# Designing a minibinder against a DUF3013 protein

The target is a DUF3013 domain-containing protein from Ligilactobacillus.

Target sequence: MAKENLLTYLQAGLAKLDFDGDLDLSWQKTERTFTLELTFYAQNLAGQEIIDASGVDSDQEIISFVDAILLYDEQKPAEFDTADYLACLPFAGKAGWTKQQAAGFLAYLQEVVDNGQADLLDFLNEESETIFELKFDEEQLAKWVAKQNLSGNLAYPKF

Starting binder: MSEEERYKKKLRETIERSLDKLAKDPELYEKFPESMKAYYRAYKAAEARGEIYDDFSLAFYEALFAEVLDFIRKNIGKFLVKLN

Predicted complex (target, then binder):
Amino acid sequence: MAKENLLTYLQAGLAKLDFDGDLDLSWQKTERTFTLELTFYAQNLAGQEIIDASGVDSDQEIISFVDAILLYDEQKPAEFDTADYLACLPFAGKAGWTKQQAAGFLAYLQEVVDNGQADLLDFLNEESETIFELKFDEEQLAKWVAKQNLSGNLAYPKF
Amino acid sequence: MSEEERYKKKLRETIERSLDKLAKDPELYEKFPESMKAYYRAYKAAEARGEIYDDFSLAFYEALFAEVLDFIRKNIGKFLVKLN
């Protein structure tokens, strides 16, 4: 990757996040979407019986939880179900995101993964915790974006 | 207590805890299917009288639990539920 674009900028920032799980960013050229897959891991020391969104029942020693954030081209008709994603965030066609938007997203994402990991541990360790889900608050995202002092745009890749 | 009765109790309690959590959000509660709203109202009314709202078959609770999971999937997204 010789040029800076939205894909390479976000991939570089994701590599710097303090997160023990997995983050995988991919670009779908035909759909003009980016998909960020987040995978959380936690030990299920008590052997709790856990049911996921697909109805799969497990008491495995290591629990994994997978969710995704979608970035979509606002100039293209929506072809996705928002229920499939933690968040669906628009970008401005080929212009992509501003660096302010991208940097703010990465900064907020650190909070998302920190809170998600803590919530997953609480879910596994607290009897009163019945449902686990990740939280993504677009108002909080906007606060992080507003803190960034960066200019310029990050276009989506041509490939 | 039989194995079936123990499992039925586990399902009932999981359903009720899930409904309690979901109903705290008024926007989600407004979206409850009628079956979930009817159960929730009756369960809370029984609870207010210090009673357990429990006179249904295992099949009833299995169907209701499936409906709760479908509701969460449709209105919230990816999740885990702990079966107590």
């Amino acid at each position: 990757m010789a040029k800076e674009n939205l894909l390479t900028y976000l991939q570089a920032g994701l590599a710097k996040l303090d997160f023990d799980g997995d983050l995988d960013l991919s670009w779908q050229k035909t759909e003009r979407t980016f998909t960020l897959e987040l995978t959380f891991y936690a030990q299920n020391l008590a052997g709790q019986e856990i049911i996921d969104a697909s109805g799969v029942d497990s008491d495995q020693e290591i629990i994994s939880f997978v969710d995704a954030i979608l970035l979509y081209d606002e100039q293209k008709p929506a072809e996705f179900d928002t229920a499939d994603y933690l968040a669906c965030l628009p970008f401005a066609g080929k212009a992509g995101w501003t660096k302010q938007q991208a940097a703010g997203f990465l900064a907020y994402l650190q909070e998302v993964v920190d809170n998600g990991q803590a919530d997953l541990l609480d879910f596994l360790n607290e009897e009163s915790e019945t449902i686990f889900e990740l939280k993504f608050d677009e108002e909080q995202l906007a606060k992080w974006v507003a803190k960034q002092n960066l200019s310029g745009n990050l276009a989506y890749p041509k490939f | 207590m039989s194995e079936e009765e123990r499992y039925k109790k586990k399902l009932r309690e999981t359903i009720e805890r899930s409904l309690d959590k979901l109903a705290k959000d008024p926007e989600l509660y407004e979206k409850f299917p009628e079956s979930m709203k009817a159960y929730y109202r009756a369960y809370k009314a029984a609870e207010a009288r210090g009673e357990i709202y429990d006179d249904f078959s295992l099949a009833f609770y299995e169907a209701l639990f499936a409906e709760v999971l479908d509701f969460i999937r449709k209105n919230i997204g990816k999740f885990l539920v702990k079966l107590n």

Every structure and binding effect described here is predicted by computation, not measured.

1. Is this binder improved by R17->Q + I76->N + F79->W? It appears not; predicted binding worsens. In the reference (the best design so far), helical R17 and I76 rest on the target's T130 and E133, while loop residue F79 lies against its D52 and A53. The variant cannot be placed reliably, so the cause is unclear.

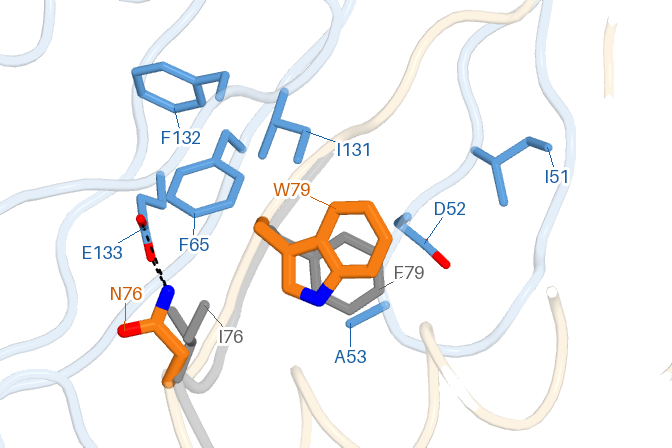
F79->W and I76->N near the target's D52, A53 and E133, with old side chains gray, new ones orange and target residues blue. In every panel, a dashed line is a polar contact in that particular model; some don't hold up in repeat predictions, and the text doesn't count them.

2. True or false: R17->Y + K74->L + L83->F would cost the binder some of its binding. True, the prediction is weaker binding. Yet Y17 still meets the target's T130, L74 grazes its A83, and F83 keeps leucine's contacts with its E49 and I51. The contacts leave this loss unexplained.

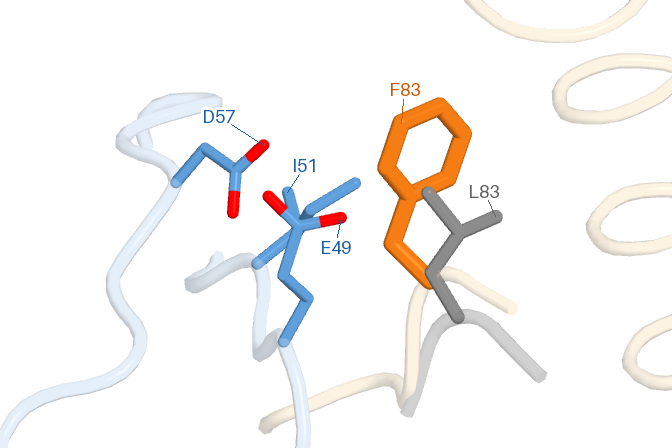
L83->F beside the target's E49, I51 and D57.

3. How does L69->Y + G77->V + F79->R alter the way the binder recognises the target? Modelled recognition worsens sharply, and no dependable pose emerges. The binder's L69 and G77 only brush the target. Valine may restrict a loop that needs glycine's flexibility, or arginine may be a poor substitute for F79's ring.

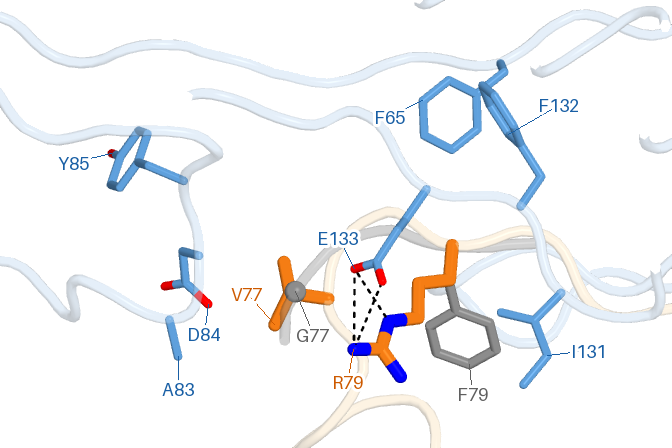
F79->R and G77->V with the target's F65, A83 and D84.

4. Is this binder improved by K21->Y + E27->S? It appears so; predicted binding strengthens, and this becomes the reference. K21, on the first helix, lay against the target's I131 and hydrogen-bonded to its backbone. Y21 keeps the packing and bonds instead to the target's E133 and K135, while binder R17 gains a bond to target T130. Position 27 makes no lasting contact, so tyrosine, a nonpolar ring with a polar tip, is the likelier contributor.

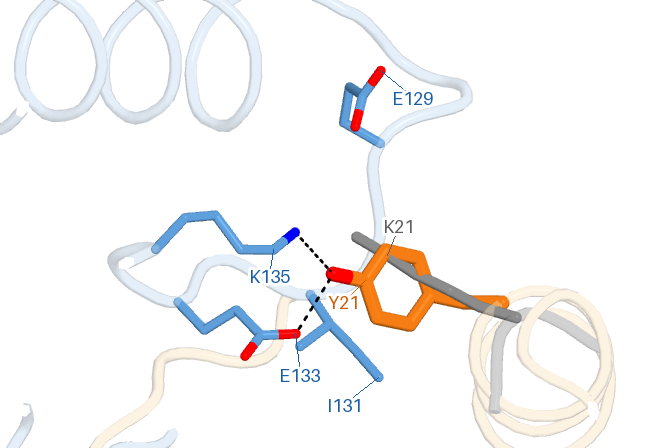
K21->Y among the target's I131, E133 and K135.

5. True or false: R17->N + L64->F would weaken the binder's hold. False; computed binding stays about the same, and the reference stands. N17 touches the target's T130 without arginine's hydrogen bond, suggesting that bond is dispensable. Binder position 64 stays clear of the target.

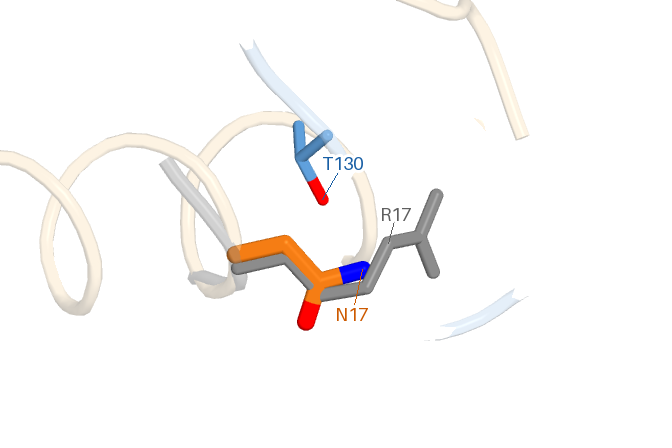
R17->N next to the target's T130.

6. What does L22->M + F65->Y + L80->P do to recognition? It is predicted to deteriorate badly, with no trustworthy pose. L80, on the binder's strand, nestles among the target's I50, D52, F65, F123 and F132 and pairs with F132's backbone. Proline lacks a backbone NH and suits strands poorly, making it the leading suspect, though the binder's own F65 also touches target I51.

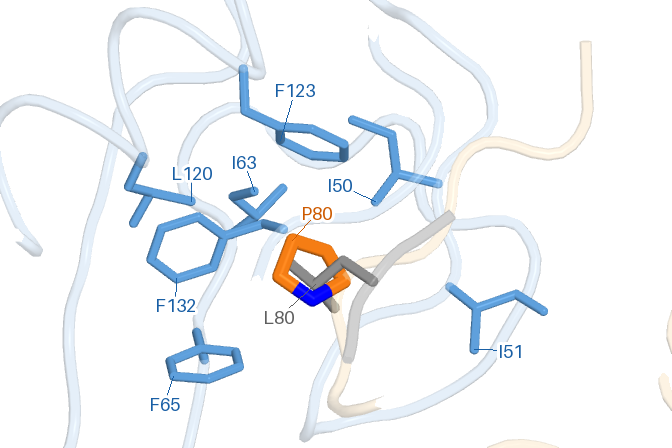
L80->P amid the target's I50, F65, F123 and F132.

7. Is the binder improved by I76->Y + K82->R? It appears not; predicted binding falls steeply. Strand residue K82 hydrogen-bonds to the backbone of the target's F123, E126 and E129. Arginine keeps these bonds and adds E127, while Y76 still meets target E133. However, binder R17 and Y21 lose their bonds to T130 and E133, so the bulkier residues may unsettle the first helix.

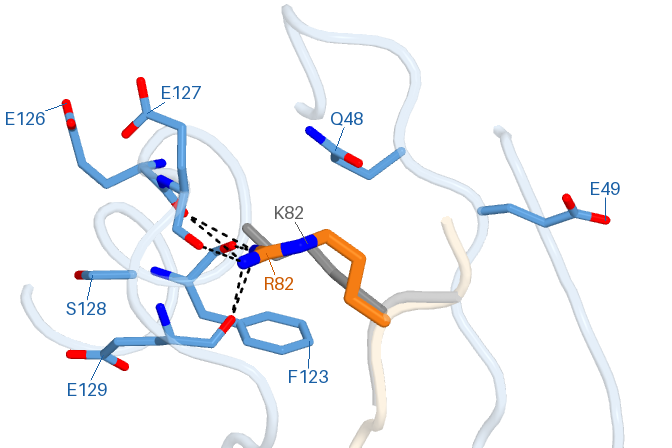
K82->R by the target's F123, E126, E127 and E129.

8. True or false: L80->I + L83->Q would cost the binder some binding. True, the predicted loss is large, and the complex cannot be modelled with confidence. Isoleucine branches closer to the backbone than leucine and may fit L80's pocket badly. Glutamine, meanwhile, puts a polar group where L83 covered the target's nonpolar I51.

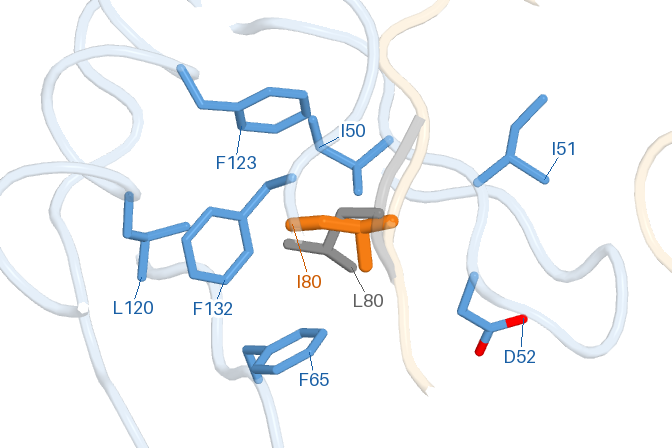
L80->I with the target's I50, F65, F123 and F132.

9. How does Y21->E + L22->W change recognition? In the model it becomes much worse. E21 gives up tyrosine's packing and hydrogen bonds, merely grazing the target's K135, and W22 scarcely reaches its E133. Binder K10 also loses its salt bridge to target E49. A carboxylate probably sits poorly beside the target's nonpolar I131 and acidic E133.

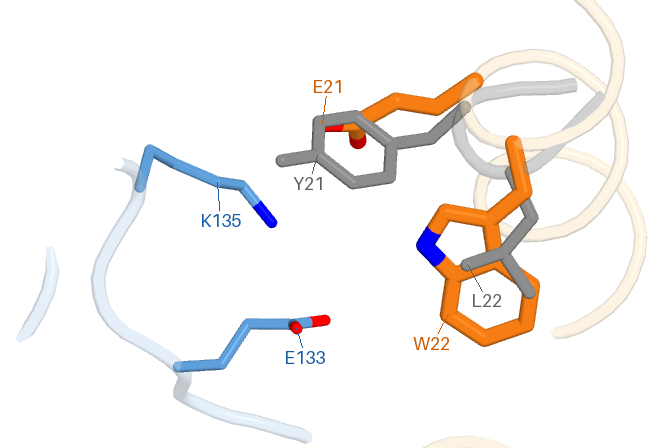
Y21->E and L22->W near the target's E133 and K135, with the old binder laid onto the new pose.

10. Does Y21->F + F65->Y + K78->L improve the binder? It appears not; predicted binding is far weaker, with no credible pose. Phenylalanine lacks Y21's hydrogen-bonding hydroxyl. Loop residue K78 lay against the target's F65 and D67 and bonded to its D84 backbone, a bond leucine's side chain cannot make. F65->Y also featured in step 6, but never alone.

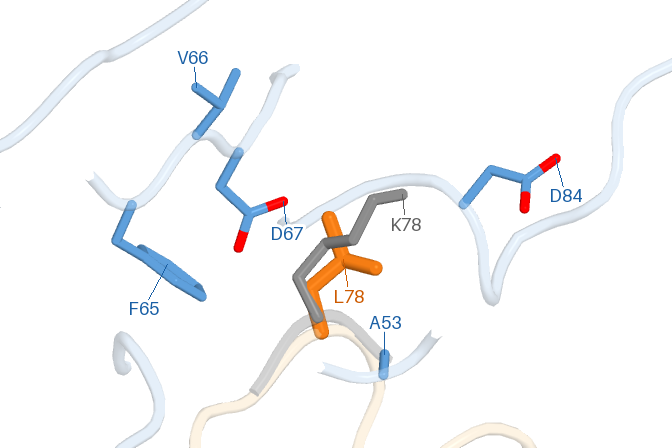
K78->L beside the target's F65, D67 and D84.

11. True or false: R17->N + F60->Y + I72->M would reduce binding. False; predicted binding rises substantially, giving a new reference. On the binder's fourth helix, I72 hardly reached the target's I131, whereas the longer, flexible M72 settles against it. N17 hydrogen-bonds to target T130 as arginine did, and Y60 makes no lasting contact. Since R17->N accompanied no gain in step 5, methionine is a plausible, though unproven, cause.

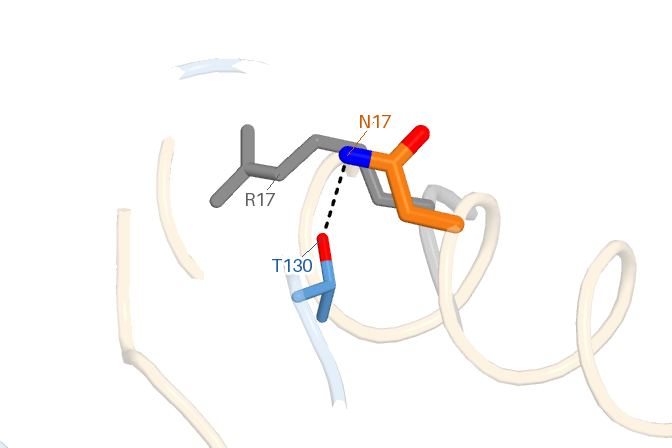
R17->N alongside the target's T130.

12. How does Y21->R + F79->Y affect recognition? Computed recognition drops markedly. R21 forms salt bridges with the target's E129 and E133 but approaches the like charge of its K135. Y79 keeps its backbone bond to target A53, while binder N17 and I76 lose contacts. Exposed salt bridges may not repay the loss of tyrosine's ring, although Y79 could share the blame.

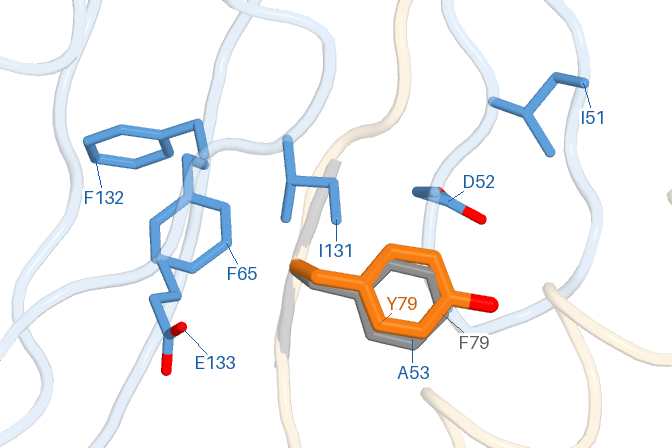
F79->Y near the target's D52, A53 and F65.

13. Is the binder improved by S18->D + K74->S + V81->L? It appears not; predicted binding worsens. L81 keeps valine's backbone bond to the target's I51 and reaches its I131, and S74 remains peripheral. D18 loses serine's faint contacts, and binder N17 and N84 lose hydrogen bonds. Aspartate may be unwelcome near this acidic target loop.

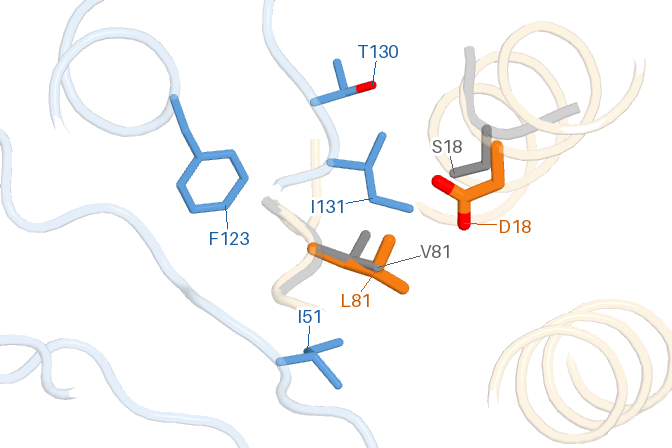
V81->L and S18->D with the target's I51, T130 and I131.

14. True or false: L69->A + K78->R + F79->M would cost the binder some binding. True, a heavy loss is predicted, and the pose is uncertain. Alanine shortens a helix residue near the target's I51, while the other substitutions reshape the loop lying on its A53, F65 and D67. Every replacement of F79 so far accompanies a loss, always in company with other substitutions.

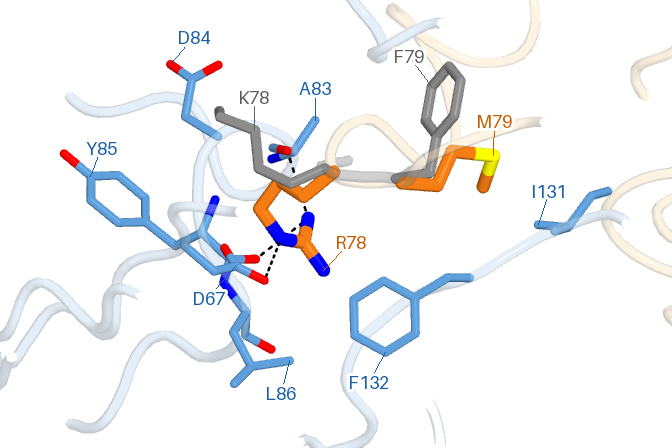
K78->R and F79->M around the target's D67, A83 and D84.

15. How does T14->S + L83->F alter recognition? Predicted recognition improves, and both substitutions enter the reference. S14 drops threonine's faint contact with the target's T130. F83 retains leucine's backbone bond to target E49 and its packing on E49 and I51, while binder V81 and K82 gain packing on target I131 and E129. The strand may sit more snugly, but L83->F accompanied a loss in step 2, so context seems to matter.

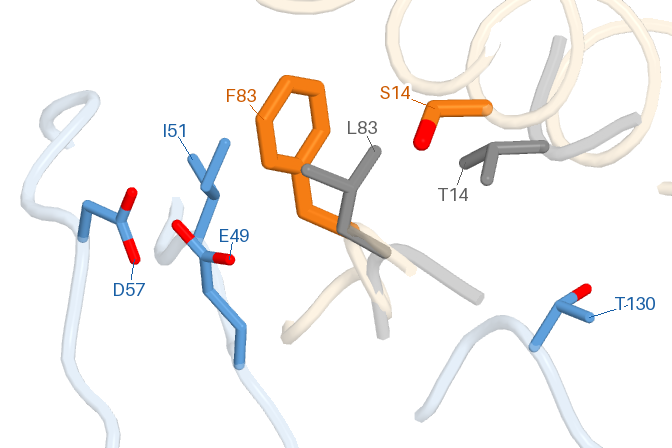
L83->F and T14->S with the target's E49, I51 and T130.

16. Is this binder improved by Y21->K + K82->R? It appears not; modelled binding is much poorer. K21 still touches the target's I131 but forfeits tyrosine's bonds to E133 and K135. R82 keeps lysine's backbone bonds and adds a bond to target Q48. As in step 7, arginine's extra contacts come with no net benefit.

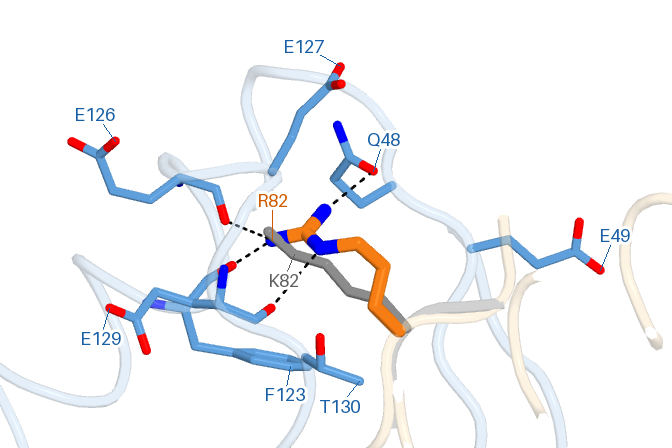
K82->R among the target's Q48, F123, E126 and E129.

17. True or false: L80->Q + F83->L would weaken binding. True, according to the prediction. Q80 bonds to the backbone of the target's S64 but no longer packs against its F132, and L83 keeps phenylalanine's contacts. The binder's K10 salt bridge and M72 packing disappear. Burying a polar amide in a largely nonpolar pocket is probably costly.

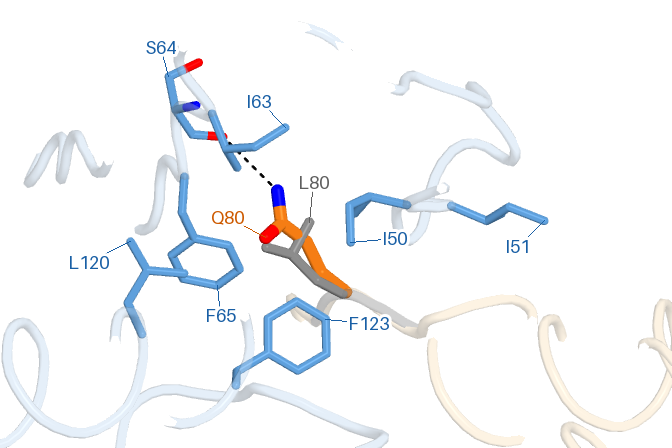
L80->Q beside the target's I50, S64, F65 and F123.

18. How does N17->M + M72->H change recognition? It is predicted to worsen greatly. M17 touches the target's T130 as asparagine did, and H72 still meets its I131 while adding a hydrogen bond to E133. The contacts show no clear cause, though polar histidine may cover I131 less favorably than methionine.

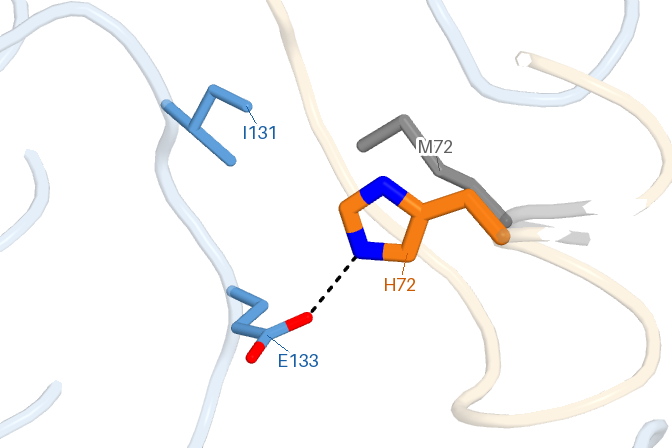
M72->H next to the target's I131 and E133.

The best design comes from step 15 and is predicted to bind far better than the start. It carries T14->S + R17->N + K21->Y + E27->S + F60->Y + I72->M + L83->F.

Final binder: MSEEERYKKKLRESIENSLDYLAKDPSLYEKFPESMKAYYRAYKAAEARGEIYDDFSLAYYEALFAEVLDFMRKNIGKFLVKFN

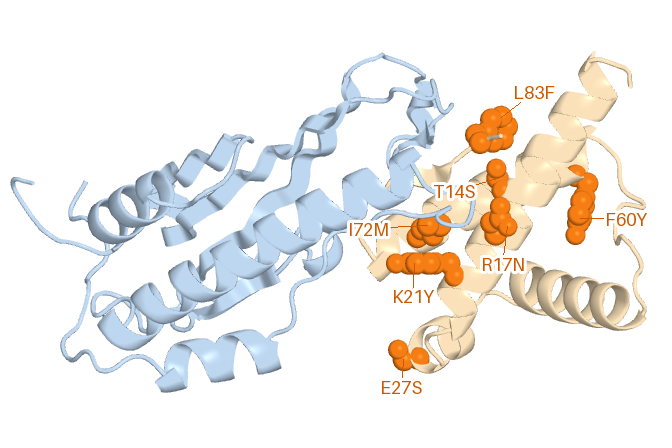
The final complex, with the target pale blue, the binder pale orange and side chains that differ from the start as orange spheres.

What does this target want? The predictions favor a binder whose residues 79 to 83 pair backbone to backbone with the target's E49, I51, A53, T130 and F132. Along that stretch they favor phenylalanine at 79, leucine at 80 in the nonpolar pocket, lysine at 82 reaching the target's backbone, and a large nonpolar residue at 83 over I51. From the binder's helices, they favor tyrosine at 21 and methionine at 72 against the target's I131, with K10 retained opposite its E49.

Although no substitution is tested alone, the predictions argue against proline, isoleucine or glutamine at binder position 80, arginine at 82, charge at 21, tyrosine at 65, and changes to loop residues 77 to 79. An added hydrogen bond or salt bridge does not by itself promise better predicted binding.